# Tuning a helical minibinder against an SRPBCC family protein

The starting design is a 63-residue minibinder that lays two helices against an SRPBCC family protein from the Terrabacteria group.

Target sequence: MDIASTTSIARPAAEVFAFVADVRNDPKWHTDILEATLTDDRPVGAGSTFAIKFKPFMGQSEGTTTVASYEPPHRVVMTGRMGKMAPTITLTVEPEGAGSRFTRRVEMHAPGLLRIMAPFMGGWMRKHNAGFLVNLKQVLESRGD

Starting design: SKEEIDKRLFKMAEDAYILESELSDVIQNGDLKDPEARAKIKELGKKLAFALKEFLKVAKKRQ

Predicted starting complex, target first:
């Protein structure tokens, strides 16, 4: 399963990147994430791990996210763990005029019987994930008031 | 609507995944000589088969 969502955000790329790459901000815009805590006392970068609490999803309500690569101000790759699921999340920020184009890509190999069902699940998931980006846009664009 | 079917398919898939995960846990962690564990495996297996059958019915309508 591979779902990508994109939006324009009327903020500089470095500002957008700093916000989204810090997973502790996720509850402010990702409506399914309730809490995110950095697990050690170092600056966010490659190897950083966040403990995540989220609305029940696939029988899980907590997990972790680890930064696999960290390329400010343009790209961060993260790996999640939620029970038997391990999604790869890629966040990309590109300059677009005075603002930015933000892309969020979620990749996951479906385990077990989910592999049979996965071809039929994308419609709802794409819409639901696109909704997170609408929230992000609103949060970030309201800051300059 | 197409949106309601897609949402229903996702929820049915989630429910089937949870059943499969529970069945796998009982098989891997349970004492298979215990009649209660064997009864639970049978119960979960029946629920999972039904859940997959119902999912495929709804998925066929989406085609």
């Amino acid at each position: 399963m591979d779902i990508a969502s994109t939006t324009s955000i009327a903020r500089p790329a470095a500002e957008v990147f700093a916000f989204v790459a810090d997973v502790r901000n996720d509850p402010k815009w990702h409506t399914d994430i309730l809490e995110a805590t950095l697990t050690d006392d170092r600056p966010v970068g490659a190897g950083s791990t966040f403990a995540i609490k989220f609305k029940p999803f696939m029988g899980q309500s907590e997990g972790t996210t680890t930064v696999a690569s960290y390329e400010p101000p343009h790209r961060v790759v993260m790996t999640g763990r939620m029970g038997k699921m391990a999604p790869t999340i890629t966040l990309t920020v590109e300059p677009e005029g005075a603002g930015s184009r933000f892309t969020r890509r979620v990749e996951m190999h479906a385990p077990g019987l989910l592999r049979i069902m996965a071809p039929f699940m994308g419609g709802w998931m794409r819409k639901h994930n696109a909704g997170f980006l609408v929230n992000l846009k609103q949060v970030l664009e309201s800051r300059g008031d | 609507s197409k949106e309601e079917i897609d949402k229903r398919l996702f929820k049915m898939a989630e429910d089937a995944y949870i059943l499969e995960s529970e069945l796998s846990d009982v098989i891997q962690n349970g004492d298979l000589k215990d009649p209660e564990a064997r009864a639970k495996i049978k119960e979960l297996g029946k629920k999972l088969a039904f859940a997959l059958k119902e999912f495929l019915k709804v998925a066929k309508k989406r085609q």

On binder helix 1, F10 nestles among target F57, M58, M121, W124 and M125, while binder E14 and E20 hydrogen-bond to the target backbone. Helix 2 rests on target L113, M117 and F120. All structures and binding effects here are computed, not measured.

## Step 1: E3A, A13Q, A59L

What comes of removing a charge and enlarging two interface alanines?

Result: The calculation disfavors the trio. Originally, binder E3 forms a salt bridge with target K127, A13 meets target M117 and M121, and A59 meets target F120. The variant cannot be placed reliably, leaving the cause unclear.

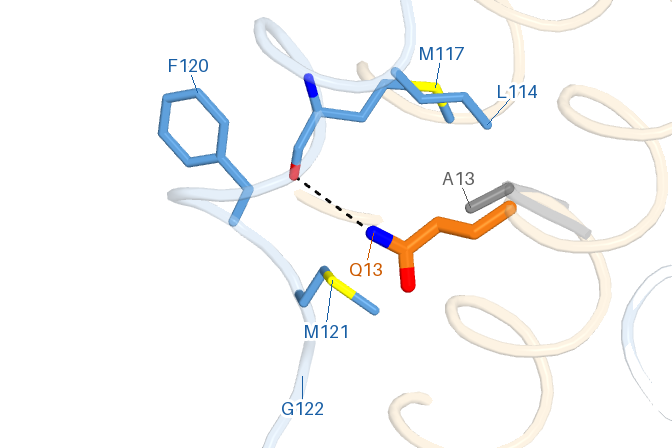
A13Q (old side chain gray, new orange) with target L114, M117, F120 and M121 in blue. Dashes in these pictures mark polar contacts in a single prediction; a bond that most other predictions lack is treated as absent in the text.

## Step 2: F10K, Y17N

How do polar replacements for two helix 1 aromatics fare?

Result: They are strongly disfavored. Binder F10 had filled its hydrophobic cluster, and Y17 had lain against target M58 and L114. No dependable binding arrangement emerges, plausibly because polar groups suit these greasy surfaces poorly.

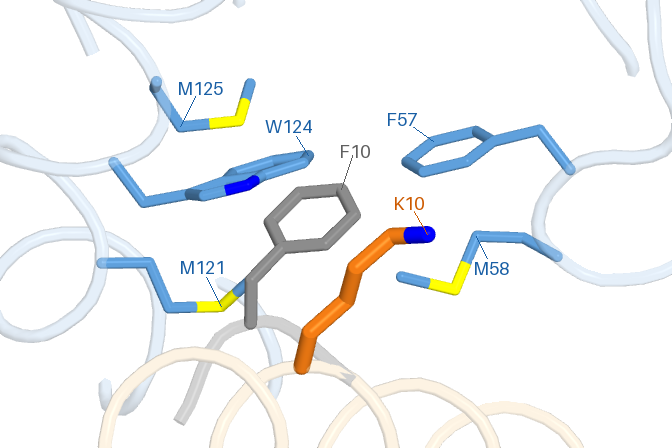
F10K among target F57, M58, M121, W124 and M125.

## Step 3: D6I

What does swapping an acid for a hydrophobe early in helix 1 do?

Result: The calculation is indifferent, and the starting design stays. Binder D6 touches target G123 and W124, whereas I6 touches only W124. Changes elsewhere may cancel: binder L9 gains target M121, for example, while binder E3 loses its salt bridge.

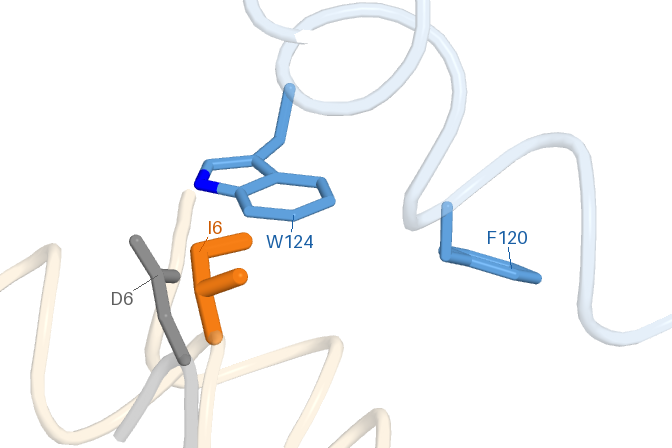
D6I near target F120 and W124, with the old binder laid onto the new pose.

## Step 4: A13R, F55Y

What happens with arginine on helix 1 and an added hydroxyl on helix 2?

Result: The pair is heavily disfavored. Binder A13 and F55 both contact target M117 beforehand, and the variant's placement is uncertain. Arginine may crowd this nonpolar patch, though tyrosine could also contribute.

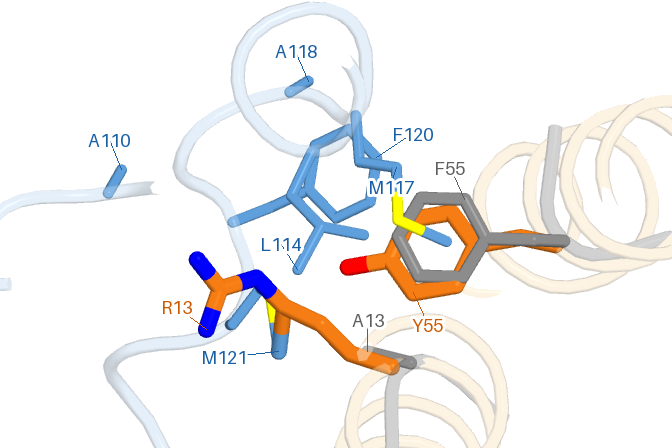
A13R and F55Y with target L114, M117, F120 and M121.

## Step 5: E14N, Y17W

How does helix 1 take a shorter, neutral residue alongside a larger ring?

Result: This combination is disfavored by the calculation. Binder E14 had hydrogen-bonded to the backbone of target M58, a residue that binder Y17 also touched. The new contacts cannot be trusted, and neither mutation can be singled out.

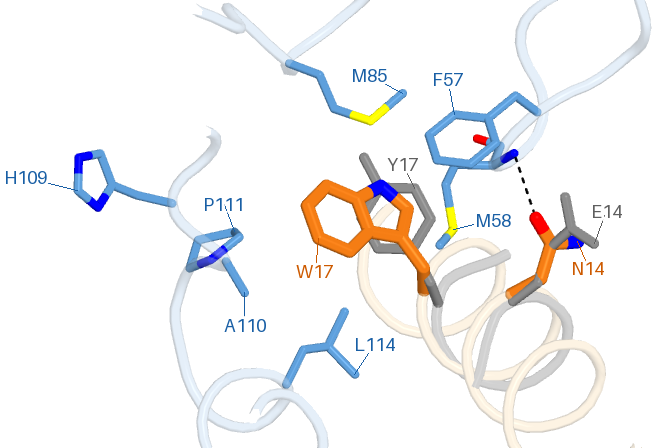
Y17W and E14N with target F57, M58, M85 and L114.

## Step 6: K7T, L52F

What follows from a smaller residue on helix 1 and an aromatic on helix 2?

Result: The calculation favors the pair, and both enter the best design so far. Binder T7 touches target W124, as K7 did. Binder L52 had no consistent partner, but F52 reaches target L113, I116 and M117. That added hydrophobic packing is a likely explanation, although neither mutation is tested alone.

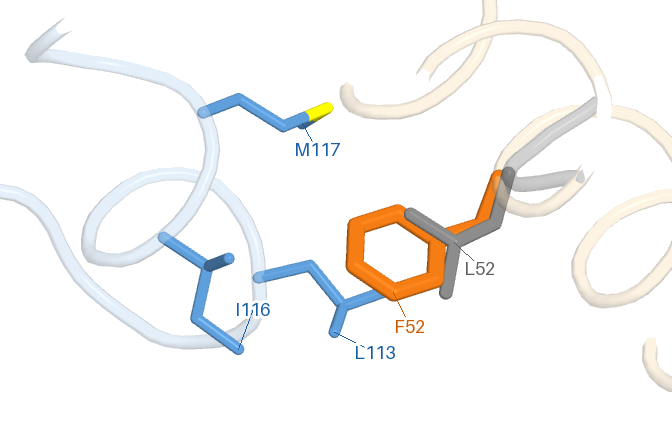
L52F beside target L113, I116 and M117.

## Step 7: E14M, Y17S

What if helix 1 trades an acid for methionine and a ring for serine?

Result: The trade is sharply disfavored. Binder E14 had bonded to the target backbone, and Y17 had covered target M58, M85 and L114. The variant finds no convincing fit, perhaps because methionine cannot make that bond and serine covers little surface.

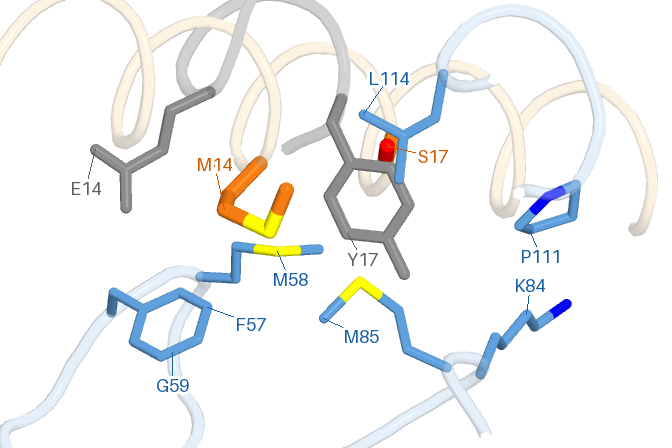
Y17S and E14M with target F57, M58, M85 and L114.

## Step 8: A16V

How does a modest enlargement in the middle of helix 1 fare?

Result: Valine is favored by the calculation and is carried forward. Binder A16 touched only target M117, while V16 also meets target L113. Its branched, nonpolar side chain probably fills space between them.

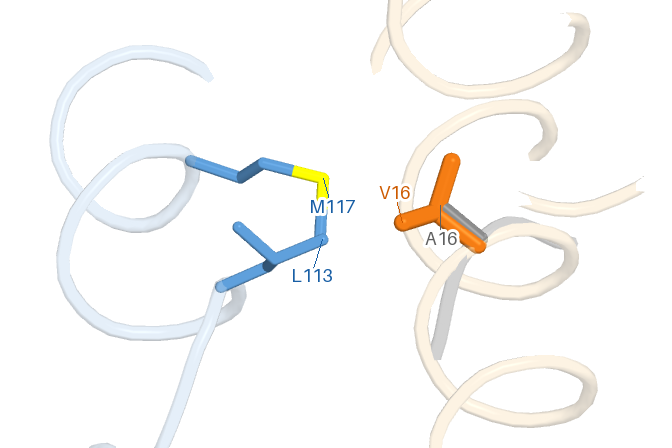
A16V with target L113 and M117.

## Step 9: A13G, E14D, F52A

What is the effect of trimming three interface side chains?

Result: The calculation strongly disfavors it. Binder G13 only grazes target M117 and M121, while D14 retains the bond to target M58. Binder A52 gives up the ring's packing and just brushes target L113, a plausible but unisolated cause.

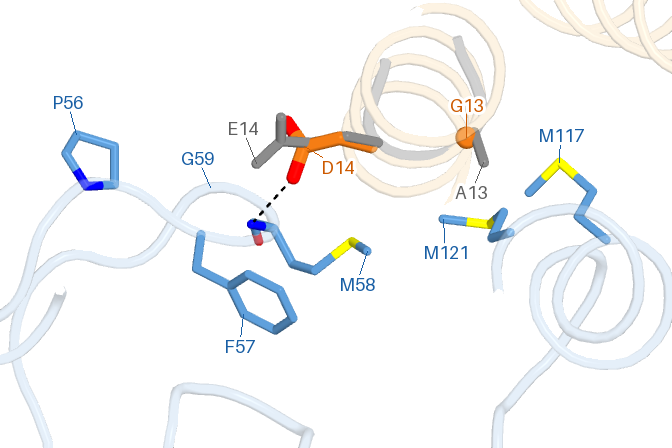
E14D and A13G with target F57, M58, M117 and M121.

## Step 10: A13G, S21D, R38Q

What do glycine and aspartate on helix 1, with glutamine on helix 2, bring?

Result: The set is favored, and all three join the best design so far. Binder S21 scarcely reached target K84, but D21 forms a salt bridge with it. Binder G13 has less contact with target M117 and M121 than alanine, while binder L9 and F55 gain target F120 and M121, respectively. Binder position 38 has no lasting contact either way. The charge pair may explain the gain, but the effects are not separated.

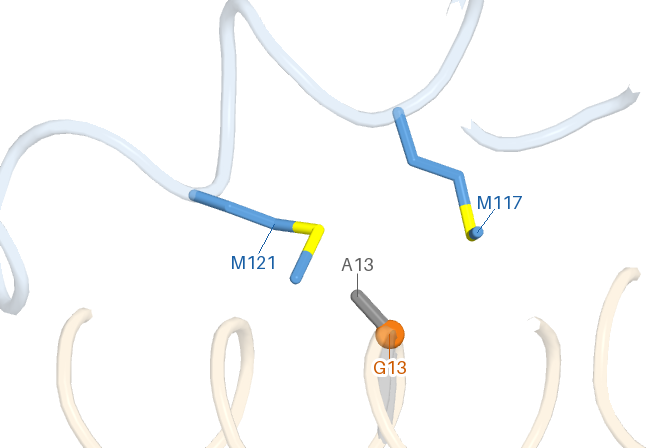
A13G facing target M117 and M121.

## Step 11: G13K

What happens when that glycine becomes lysine?

Result: Lysine is disfavored by a wide margin. Binder G13 sat lightly against target M117 and M121, and no reliable complex is predicted with K13. Together with the glutamine and arginine variants, this suggests little room for a long polar side chain.

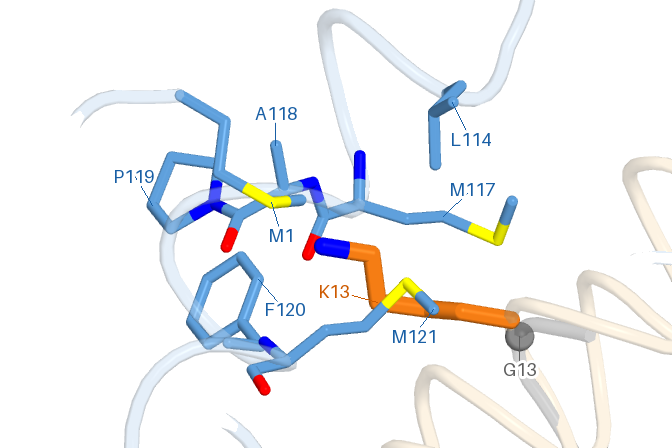
G13K laid onto the earlier design's pose, near target M117, A118, F120 and M121.

## Step 12: E20I

How does isoleucine compare with glutamate at this helix 1 position?

Result: The calculation heavily disfavors it. Binder E20 lay against target G112 and L113, hydrogen-bonding to the latter's backbone. I20 touches target L113 and L114 without that bond, and binder V16 loses target L113. Nonpolar contact apparently cannot replace the polar anchor.

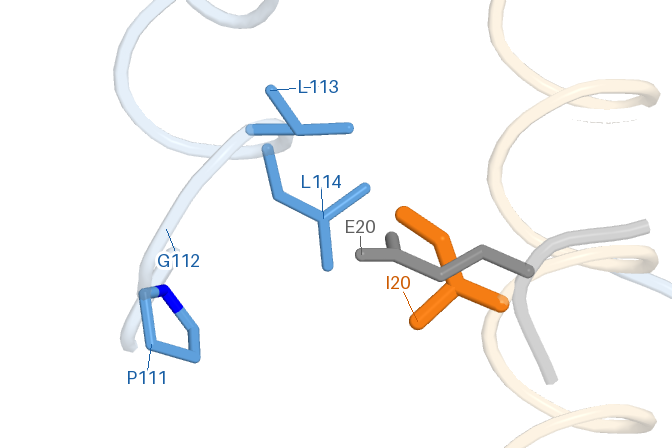
E20I beside target P111, G112, L113 and L114.

## Step 13: K33S, G45T

What do small hydroxyl residues in the binder's loop and helix 2 change?

Result: The outcome is about even, and neither is kept. Neither position steadily engages the target before or after.

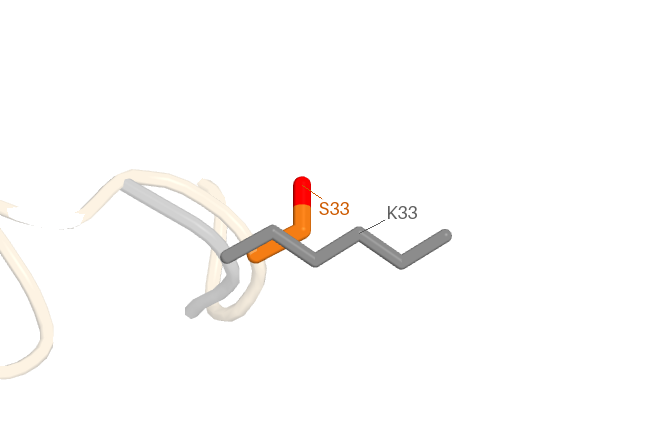
K33S, with no target residue close enough to draw.

## Step 14: E4A, K53R

What about dropping a helix 1 acid and exchanging bases on helix 2?

Result: The calculation shows no real preference, so the best design so far stands. Both positions remain outside the interface.

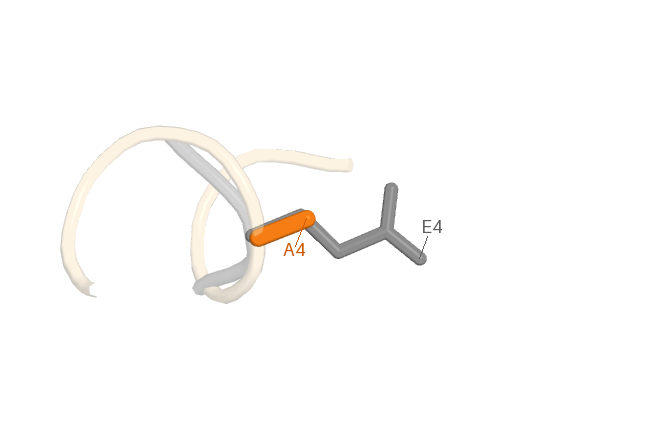
E4A, with no target residue within drawing range.

## Step 15: E20A, D25E, A59V

How does shortening one contact residue while enlarging two others turn out?

Result: The variant is strongly disfavored. Binder E25 preserves D25's salt bridge to target K84, and V59 still meets target F120. Binder A20 loses the backbone bond, while binder V16 and F52 lose target L113 and I116, respectively. Given step 12, the missing bond is the leading suspect.

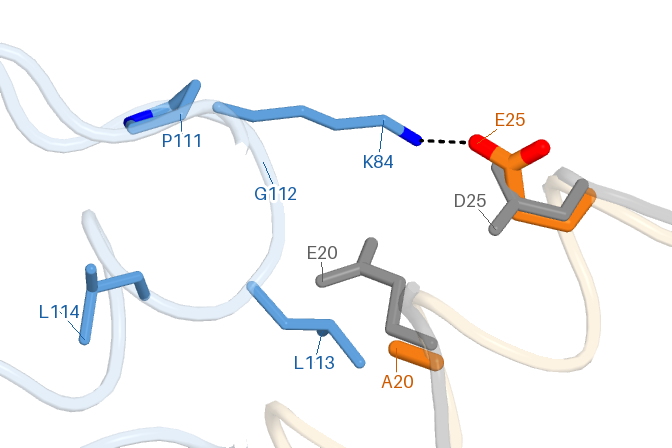
E20A and D25E with target K84, G112 and L113.

## Step 16: E14M, E20A, D21E

What results from altering three acids along helix 1?

Result: The calculation disfavors this markedly. Binder M14 contacts target F57, M58, M85 and M121, but the backbone bonds from binder positions 14 and 20 disappear. Binder E21 touches target K84 without a salt bridge, and binder Y17 and I18 shed contacts. These losses probably outweigh methionine's extra packing.

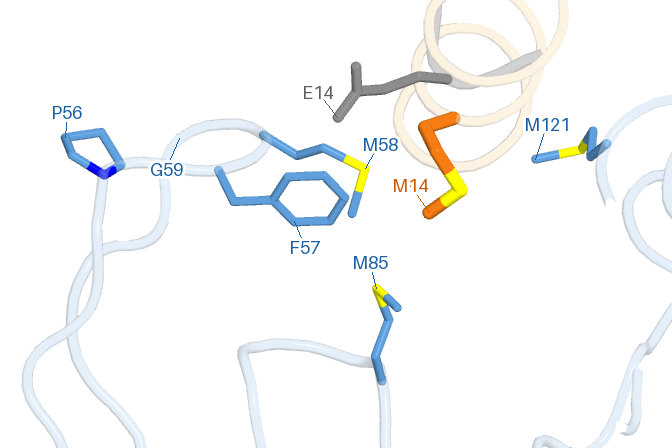
E14M among target F57, M58, M85 and M121.

## What this target wants

The best design overall comes from step 10 and carries K7T, A13G, A16V, S21D, R38Q and L52F. The calculation strongly favors it over the start, and its interface is confidently predicted.

Final design: SKEEIDTRLFKMGEDVYILEDELSDVIQNGDLKDPEAQAKIKELGKKLAFAFKEFLKVAKKRQ

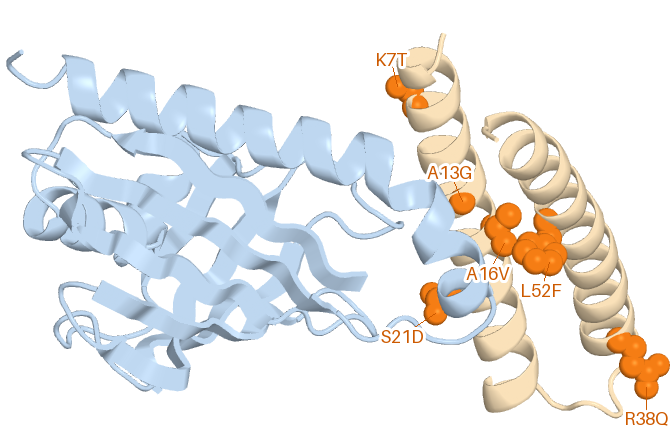
The final complex, with the target pale blue, the binder pale orange and side chains that differ from the start as orange spheres.

The predictions favor a hydrophobic binder face: aromatics at 10 and 17 against the target's methionine-rich surface, and V16, F52 and F55 around target M117. They also favor acids around that face, with binder E20 and E14 bonding to the backbone of target L113 and M58, and binder D21 and D25 pairing with target K84.

Binder position 13 is best kept small. Avoid long polar residues there, loss of the glutamate at 20, and stripping the interface of its aromatics. Single mutations support the preferences at 13, 16 and 20, while the others rest on combined mutations and modelled contacts.